# Supplementary Note: Stepwise Edits to an Antibody Fv Against a Lar Family Restriction Alleviation Protein

The target is a restriction alleviation protein of the Lar family.

Target sequence: MKLPVCPDCGLPPEFHWKNYTFGSCSGSLKCPNEHYRVQHSYWAGGKNKARHALEQKWAEAVNKIEVKNG

Starting design, an antibody Fv numbered sequentially along each chain: VH: EVQLQQSGPGLVKPSQTLSLTCAISGDSVSNSDSDWNWIRQSPSRGLEWLGRTYYRSSWLNDYAVSVKSRITINPDTSKNQFSLQLNSVTPEDTAVYYCARAKGYDEDDPDDEGSDVWGQGTMVTVSS VL: QAVVTQPASVSGSPGQSITISCTGTSSDIGRGNYVSWYQQHPGKAPKLIIYEVSKRPSGISYRFSGSKSGNTASLTISGLQAEDEANYYCSSYASGPSFGGGTKVTVL

Backbone model:
Amino acid sequence: MKLPVCPDCGLPPEFHWKNYTFGSCSGSLKCPNEHYRVQHSYWAGGKNKARHALEQKWAEAVNKIEVKNG
Amino acid sequence: EVQLQQSGPGLVKPSQTLSLTCAISGDSVSNSDSDWNWIRQSPSRGLEWLGRTYYRSSWLNDYAVSVKSRITINPDTSKNQFSLQLNSVTPEDTAVYYCARAKGYDEDDPDDEGSDVWGQGTMVTVSS
Amino acid sequence: QAVVTQPASVSGSPGQSITISCTGTSSDIGRGNYVSWYQQHPGKAPKLIIYEVSKRPSGISYRFSGSKSGNTASLTISGLQAEDEANYYCSSYASGPSFGGGTKVTVL
Repeated sequence: MKLPVCPDCGLPPEFHWKNYTFGSCSGSLKCPNEHYRVQHSYWAGGKNKARHALEQKWAEAVNKIEVKNG
Repeated sequence: EVQLQQSGPGLVKPSQTLSLTCAISGDSVSNSDSDWNWIRQSPSRGLEWLGRTYYRSSWLNDYAVSVKSRITINPDTSKNQFSLQLNSVTPEDTAVYYCARAKGYDEDDPDDEGSDVWGQGTMVTVSS
Repeated sequence: QAVVTQPASVSGSPGQSITISCTGTSSDIGRGNYVSWYQQHPGKAPKLIIYEVSKRPSGISYRFSGSKSGNTASLTISGLQAEDEANYYCSSYASGPSFGGGTKVTVL
């Protein structure tokens, strides 16, 4: 899936992945200037599903902004 | 330096609610880089993770299936604490209860590492 | 749900190496790369010694090493010392943390 760019700055979003010692994980997808950010919590081993969930959340968030502004 | 100090009664009667508190120093309960956990340990059941409270963009909880119907874990940002409430206790809930902080670490930063900090433990006996 | 299995006890002489196994399934140890090991001395809280299969937190001796093959994780303690006598717990993650039953290490 090709991700839409940030509607404010035009930059592509970047993934950030954080792990915790009890096996919880947090993924985020945000533009480098942090205009918009989406987040997804998951248990260790679920990163592929989390990546897809983040991509969907990002696309939905950007589309909602562009529909409102258009 | 992060430290966790537990408090709460060590004796609870059957059918009552077990309530424990974990006071945090050196970190904030609202820090999104930290997860706030309760774990218990008994001779018959060993170590059991009970649940956690944590902040990302909002407050969230996860609870172990075995206790999900009876457990509540709440943050208290004004006192920098988090609590455990376990309803309808039986003698099988007798255990040492621990609070623990799990620190988040960036997967892509080799200089960032995982760590946890545990409270001192509270022996809770459920008996009439 | 997922239950990981450890031997009840392992013993060794000072200076030797010992290995503790932690066996699960393809749905936990075999699926994820997140296995942790904890050391617990009597009367103390557990202490994290290995996370993510093989990573050591700062302050943990290089004598502790972890590995995984298939559905079995292993903790190896080399150069066994008297203070290594403790209980050791592995943990896995399927739908939350799950601990093994523990292994008592005795230094002969």

All structures, contacts and effects on binding given here are computed, not measured, and none is an experimental result.

## 1. Heavy R52G, R56I and D116K

The edits are heavy R52G and R56I in CDR-H2 and heavy D116K in CDR-H3. In the starting design, R52 hydrogen-bonds to the target's S24 and packs against W43. R56 hydrogen-bonds to and packs on Y20, while D116 lies only loosely near T21 and F22.

Together the edits are predicted to strongly destabilize the complex, and the starting design remains the parent sequence. The model gives no reliable placement for the variant, so new contacts cannot be read. A likely factor is the loss of two arginines that offer polar contacts, since neither glycine nor isoleucine has a side chain that can hydrogen-bond.

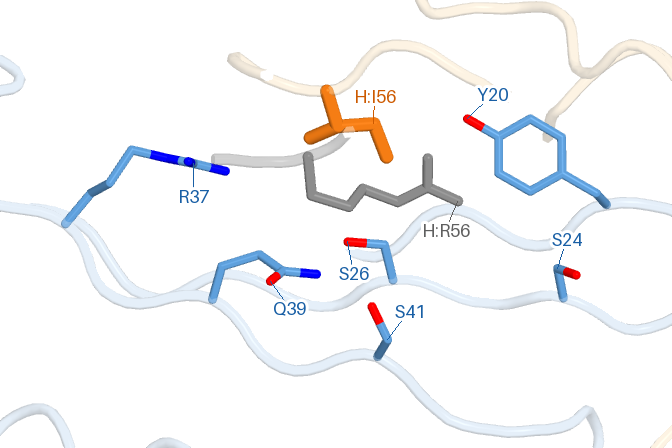
Heavy R56I, with the old side chain in gray, the new one in orange and target residues including Y20, S24 and Q39 in blue. Each close-up shows one of several predicted models, with close polar atoms joined by dashes; the discussion ignores those that don't recur across predictions.

## 2. Heavy G104D and Y105F

Both edits, heavy G104D and Y105F, fall in CDR-H3. G104 has only loose contact with the target's K18, N19 and Y20. Y105 pairs backbone to backbone with N19 and packs on N19 and Y20.

The pair is predicted to strongly destabilize the complex, and the parent sequence is unchanged. D104 gains a salt bridge with K18, and F105 keeps its pairing with N19. However, neighboring heavy E107 loses its backbone pairing with W17. Replacing a flexible glycine may disturb this loop, at a cost the new salt bridge does not repay.

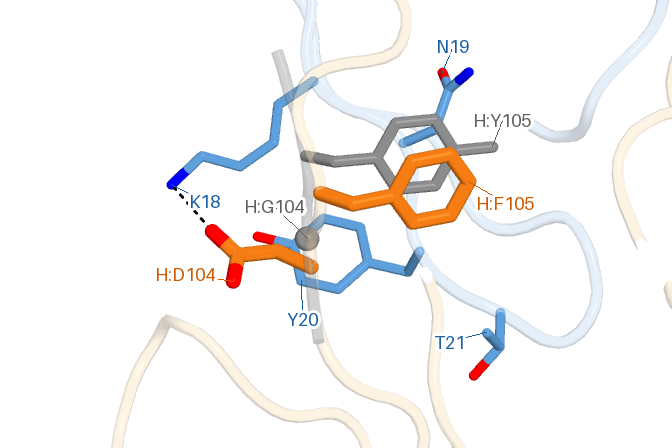
Heavy G104D and Y105F beside target residues K18, N19, Y20 and T21.

## 3. Heavy S32Y and N37F

Here the edits are heavy S32Y and N37F, both in CDR-H1. S32 hydrogen-bonds to the target's Y20 through its backbone, and N37 packs on F22.

The predicted stability of the complex is essentially unchanged, so the parent sequence stays. Y32 keeps the backbone bond, and F37 extends its packing from F22 to W43. Meanwhile light Y34 loses its contacts with N19. The gains and losses may simply offset each other.

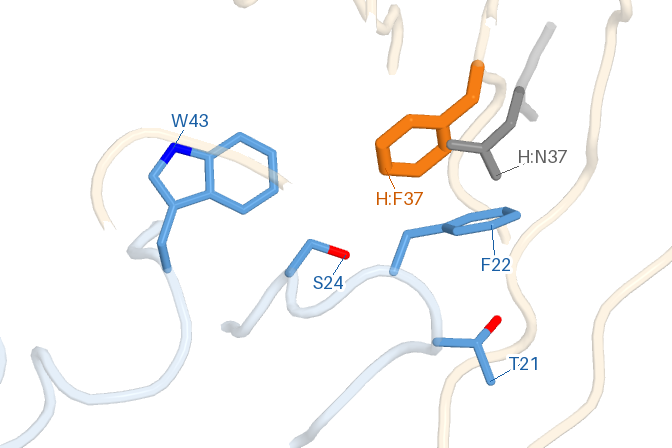
Heavy N37F near target residues F22 and W43.

## 4. Heavy A102G and light Y34F

This trial combines heavy A102G in CDR-H3 with light Y34F in CDR-L1. A102 packs on the target's F22. Y34 hydrogen-bonds to N19 and packs on N19 and A44.

The combination is predicted to stabilize the complex, and both edits carry forward into a new parent sequence. G102 now makes only loose contact, while F34 packs on N19, C25 and A44 without the hydrogen bond. Heavy R52 shifts its hydrogen bond from S24 to the backbone of F22. Phenylalanine may suit this surface because it leaves no hydroxyl in need of a partner, but the two edits cannot be separated.

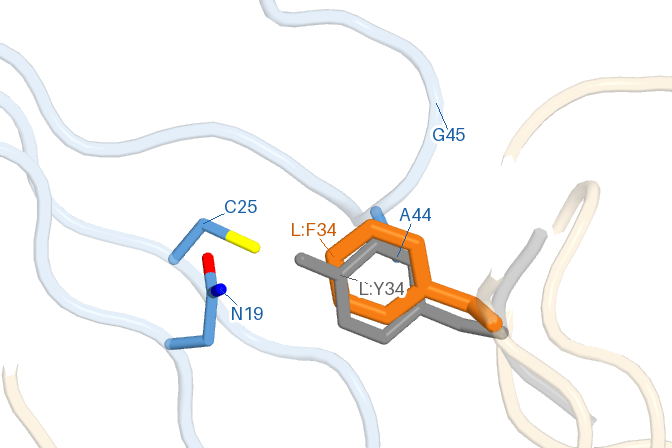
Light Y34F among target residues N19, C25, A44 and G45.

## 5. Heavy N37E and G104N

The edits are heavy N37E in CDR-H1 and heavy G104N in CDR-H3. N37 packs on the target's F22; G104 sits loosely by K18, N19 and Y20.

The outcome is a variant predicted to destabilize the complex, and the parent sequence is retained. E37 still packs on F22, and N104 adds packing on K18 and Y20 and a hydrogen bond to Y20. Heavy D33, though, loses its salt bridge with K18. A charged glutamate beside the aromatic F22 is a plausible part of the problem.

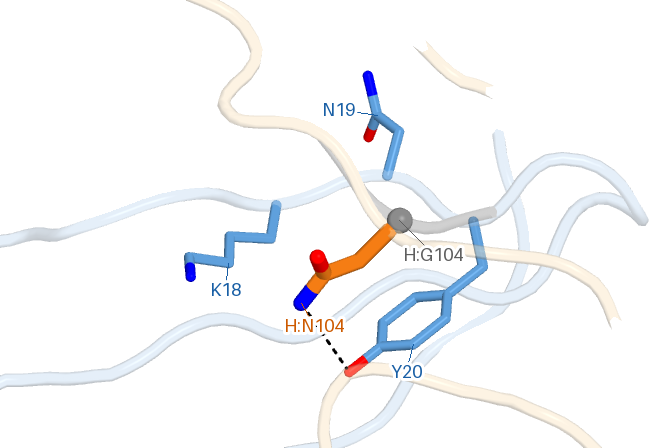
Heavy G104N facing target residues K18, N19 and Y20.

## 6. Heavy G104A and light S95R

Heavy G104A in CDR-H3 is joined by light S95R in CDR-L3. G104 is again only loosely placed near the target's K18, N19 and Y20, and S95 is similarly loose near W43.

These edits are predicted to destabilize the complex, leaving the parent sequence in place. A104 packs on K18 and Y20, but R95 gains no firm contact. Heavy R52 gives up its bond to the backbone of F22 and returns to S24. The contacts do not clearly explain the result.

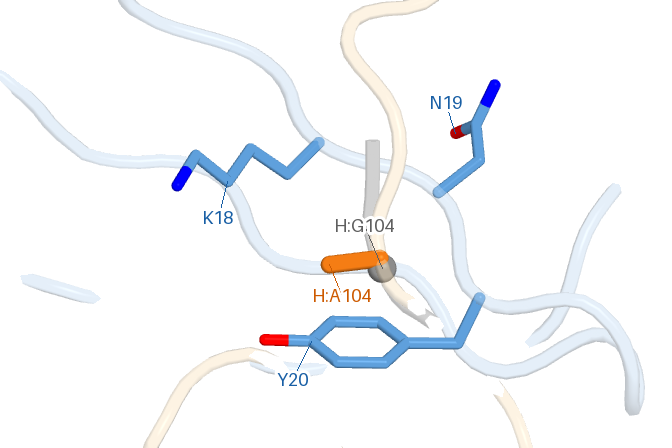
Heavy G104A with target residues K18, N19 and Y20.

## 7. Heavy D35S, G104L and S115Q

Three heavy-chain edits are made: D35S in CDR-H1, and G104L and S115Q in CDR-H3. D35 hydrogen-bonds to the target's S24, G104 lies loosely near K18, N19 and Y20, and the backbone of S115 hydrogen-bonds to T21.

The set is predicted to strongly destabilize the complex, and the parent sequence does not change. No dependable pose emerges, so the new contacts are unknown. Larger side chains at 104 and 115 may crowd the loop, though the edits cannot be judged singly.

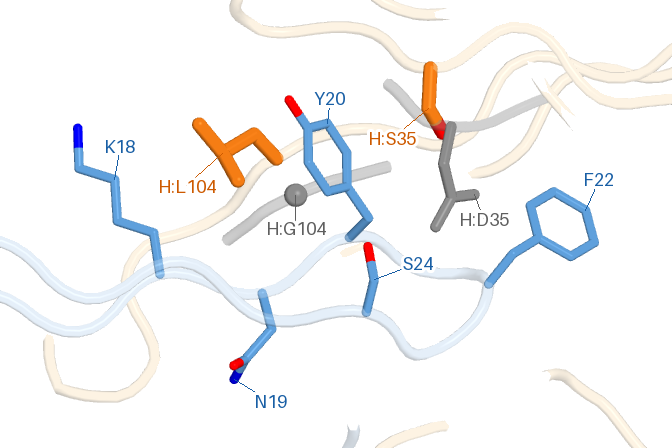
Heavy G104L and D35S near target residues K18, Y20 and S24.

## 8. Heavy Y105K and light F34Y

The edits are heavy Y105K in CDR-H3 and light F34Y in CDR-L1, the latter restoring the starting residue. Y105 pairs with the target's N19 through its backbone and packs on N19, Y20 and T21. F34 packs on N19, C25 and A44.

The variant is predicted to destabilize the complex, and the parent sequence holds. K105 keeps the backbone pairing but loses all the packing, while Y34 packs on A44 and G45. Losing an aromatic ring at 105 probably contributes.

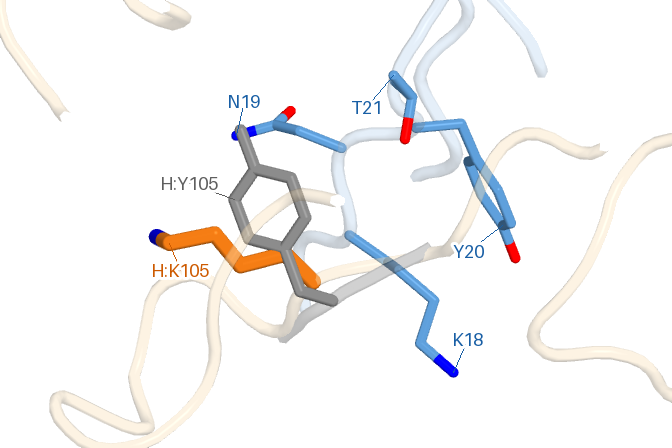
Heavy Y105K beside target residues N19, Y20 and T21.

## 9. Heavy D33Y and S115L

Heavy D33Y in CDR-H1 is paired with heavy S115L in CDR-H3. D33 forms a salt bridge with the target's K18, and the backbone of S115 hydrogen-bonds to T21.

The complex is predicted to be strongly destabilized, so the parent sequence persists. The variant has no trustworthy pose. Tyrosine carries no negative charge to pair with K18, which may be part of the cause.

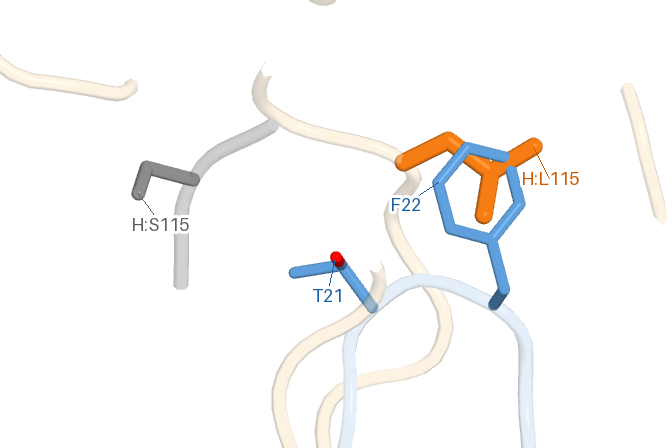
Heavy S115L near target residues T21 and F22, with the variant laid onto the parent's pose.

## 10. Heavy R56F and light F34Y

The edits are heavy R56F in CDR-H2 and, again, light F34Y in CDR-L1. R56 hydrogen-bonds to the target's Y20 and S24 and packs on Y20. F34 packs on N19, C25 and A44.

This pair is predicted to destabilize the complex, and the parent sequence remains. F56 packs on K18 and S26 instead, and Y34 pairs with A44 through its backbone. Heavy D35 also loses its hydrogen bond to S24. Phenylalanine cannot replace the arginine's polar contacts, a likely contributor.

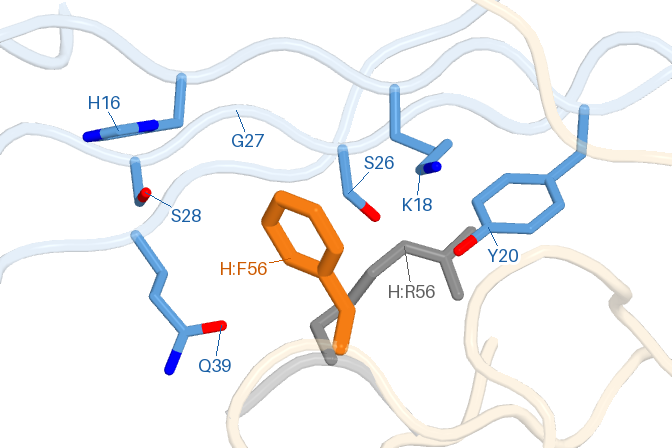
Heavy R56F around target residues K18, Y20 and S26, with the old binder laid onto the new pose.

## 11. Heavy G102S and light Y93D

This trial makes heavy G102S in CDR-H3 and light Y93D in CDR-L3. G102 is only loosely near the target's Y20, T21 and F22. Y93 hydrogen-bonds to the backbone of T21 and packs on F22, G23 and A44.

Together the edits are predicted to stabilize the complex, and both enter the new parent sequence. S102 hydrogen-bonds to the backbone and side chain of T21, whereas D93 keeps only loose contact. Serine's hydroxyl offers polar contacts that glycine cannot, a plausible source of gain, though D93's share is unknown.

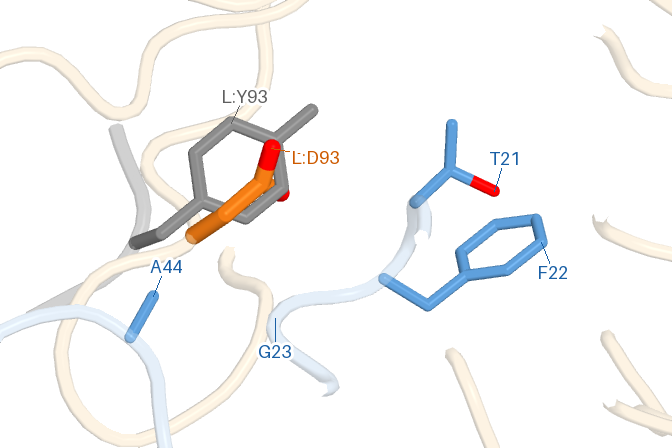
Light Y93D near target residues T21, F22, G23 and A44.

## 12. Heavy G104V and Y105D

Both edits, heavy G104V and Y105D, lie in CDR-H3. G104 sits loosely by the target's N19 and Y20, while Y105 pairs with N19 through its backbone and packs on N19 and Y20.

The change is predicted to strongly destabilize the complex, and the parent sequence stands. V104 packs widely, from K18 to S26, but D105 loses the N19 pairing and packs only on K18. Light R31 also loses G45. Bulk at 104 seems to shift the loop out of place.

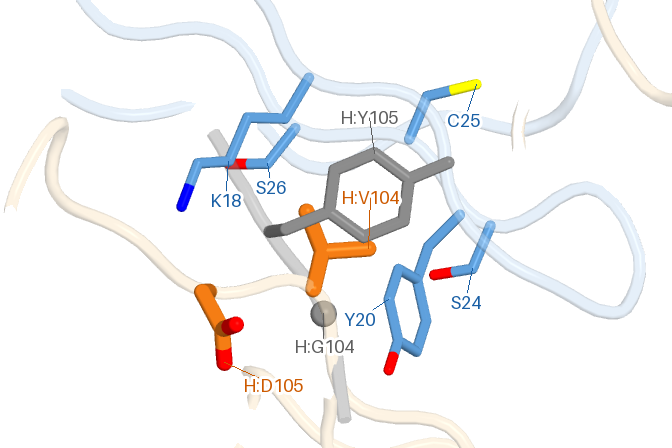
Heavy G104V and Y105D around target residues K18, Y20 and C25, with the old binder laid onto the new pose.

## 13. Heavy D106Q, G114E and D116V

Three CDR-H3 edits are introduced: heavy D106Q, G114E and D116V. D106 lies loosely near the target's W17 and K18, G114 has no steady contact, and D116 is loose against T21 and F22.

The trio is predicted to stabilize the complex, and all three edits join the new parent sequence. Q106 packs on K18, E114 hydrogen-bonds to the backbone and side chain of T21, and V116 packs on T21 and F22. Hydrophobic valine probably suits F22 better than charged aspartate, though no single edit can claim the gain.

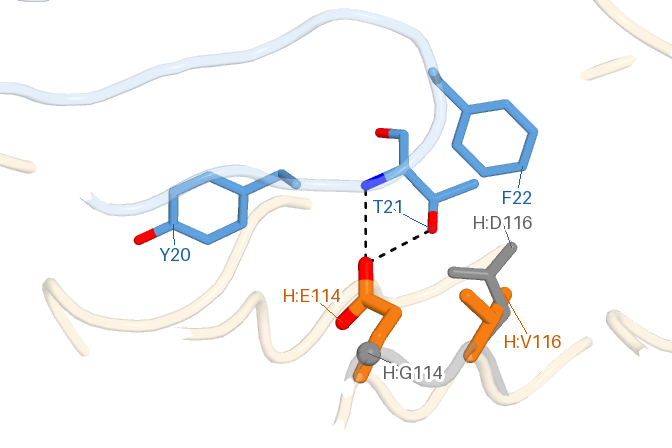
Heavy D116V and G114E beside target residues Y20, T21 and F22.

## 14. Heavy Y105D, Q106Y and light D93W

The edits are heavy Y105D and Q106Y in CDR-H3 and light D93W in CDR-L3. Y105 pairs with and packs on the target's N19, Q106 packs on K18, and D93 packs on F22.

The result is predicted to destabilize the complex, so the parent sequence is kept. D105 retains only the backbone pairing, and Y106 still packs on K18. W93 packs on T21, G23 and A44 and hydrogen-bonds to the backbone of T21, but nearby light S95 loses its backbone pairing with A44. Tryptophan's bulk may force that trade.

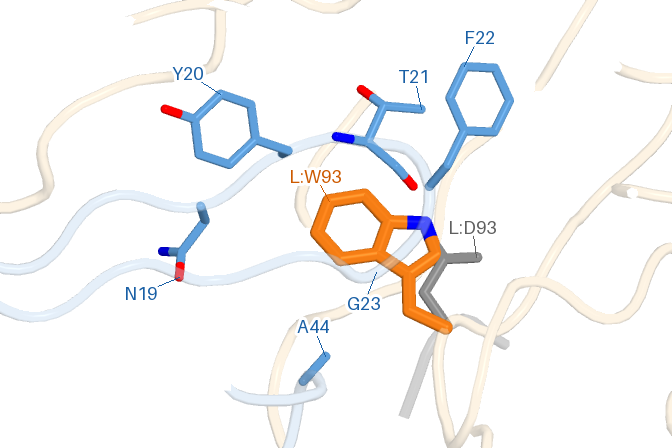
Light D93W among target residues T21, F22, G23 and A44.

## 15. Heavy D33V and N37W

Two CDR-H1 residues change, in heavy D33V and N37W. D33 forms a salt bridge with the target's K18 and backbone hydrogen bonds to K18 and Y20. N37 packs on F22.

This variant is predicted to strongly destabilize the complex, and the parent sequence is unaltered. V33 makes only loose contact, while W37 packs on F22 and W43. Valine's nonpolar side chain cannot engage the charge on K18, which probably matters more than the added packing.

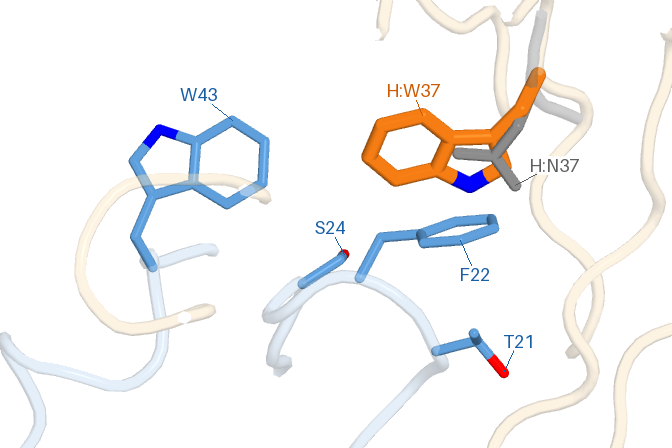
Heavy N37W near target residues F22 and W43.

## 16. Heavy D33N and light S95G

Heavy D33N in CDR-H1 accompanies light S95G in CDR-L3. D33 has the same salt bridge and backbone bonds to the target's K18 and Y20, and S95 pairs with A44 through its backbone.

The complex is predicted to be about as stable as before, and the parent sequence stays. N33 hydrogen-bonds to K18, and G95 keeps the A44 pairing. A polar, uncharged side chain may be enough to engage K18.

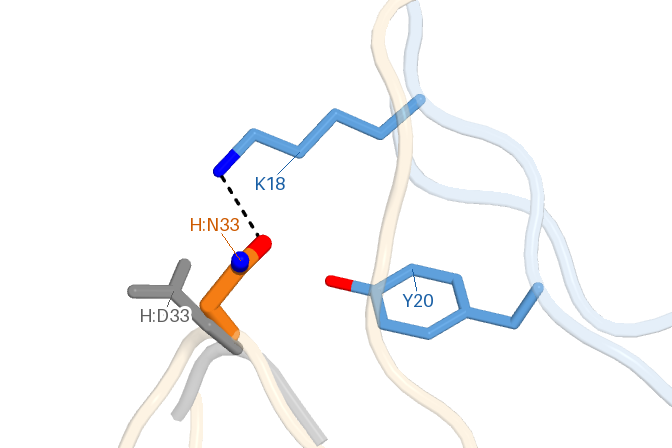
Heavy D33N with target residues K18 and Y20.

## 17. Heavy S34M, R56Q and E107Y

The edits are heavy S34M in CDR-H1, R56Q in CDR-H2 and E107Y in CDR-H3. S34 only grazes the target's Y20. R56 hydrogen-bonds to Y20 and packs on Y20 and Q39. E107 pairs with W17 through its backbone, packs on it, and forms a salt bridge with K47.

The three together are predicted to destabilize the complex, and the parent sequence is not replaced. M34 adds no firm contact, Q56 bonds to R37 instead of Y20, and Y107 keeps only a hydrogen bond to K47. Losing glutamate's charge opposite K47 is a likely contributor.

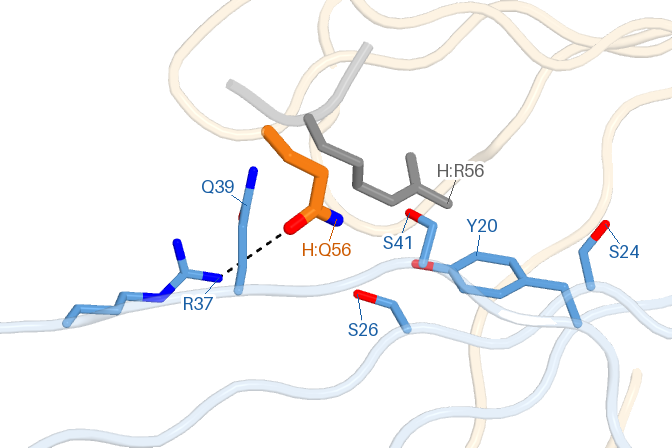
Heavy R56Q near target residues Y20, R37 and Q39.

## Final design

The best design is the parent sequence formed in trial 13. Relative to the start it carries heavy A102S, D106Q, G114E and D116V and light Y34F and Y93D, and it is predicted to form a far more stable complex.

Final design: VH: EVQLQQSGPGLVKPSQTLSLTCAISGDSVSNSDSDWNWIRQSPSRGLEWLGRTYYRSSWLNDYAVSVKSRITINPDTSKNQFSLQLNSVTPEDTAVYYCARSKGYQEDDPDDEESVVWGQGTMVTVSS VL: QAVVTQPASVSGSPGQSITISCTGTSSDIGRGNFVSWYQQHPGKAPKLIIYEVSKRPSGISYRFSGSKSGNTASLTISGLQAEDEANYYCSSDASGPSFGGGTKVTVL

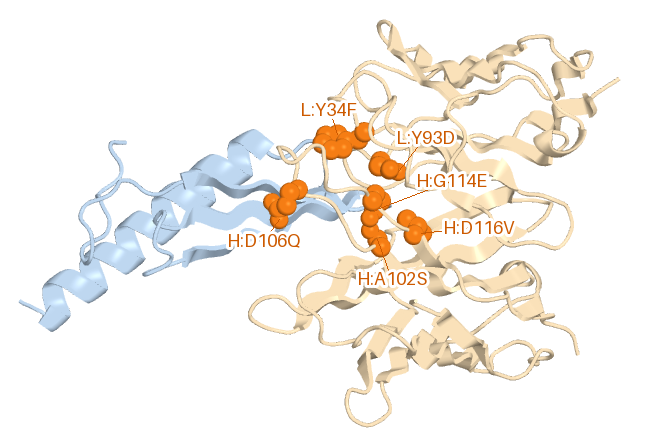
The whole final complex, with the target in pale blue, the binder in pale orange and the side chains that differ from the start as orange spheres.

## What this target wants from a binder

The predictions favor a heavy-chain-led interface along the target's W17 to S24 stretch, with the light chain covering A44 and G45. Most edits are tested in combination, so these lessons are tentative.

At heavy 33, a polar side chain that engages K18 is favored: aspartate and asparagine score alike, while variants with tyrosine or valine fare much worse. Arginine is favored at heavy 56, where isoleucine, phenylalanine and glutamine all accompany losses. Tyrosine is favored at heavy 105, and glutamate, facing K47, at heavy 107. Around T21 and F22, the best design has small, polar serine at heavy 102, glutamate at 114 and hydrophobic valine at 116. On the light chain, phenylalanine at 34 and aspartate at 93 belong to improved designs, and variants with tyrosine or tryptophan there do worse.

The clearest thing to avoid is any side chain at heavy 104: aspartate, asparagine, alanine, leucine and valine all appear in weaker variants, even when they add contacts. Glutamate or tryptophan at heavy 37 and larger residues at heavy 115 are also disfavored. More contact, by itself, does not predict a better complex.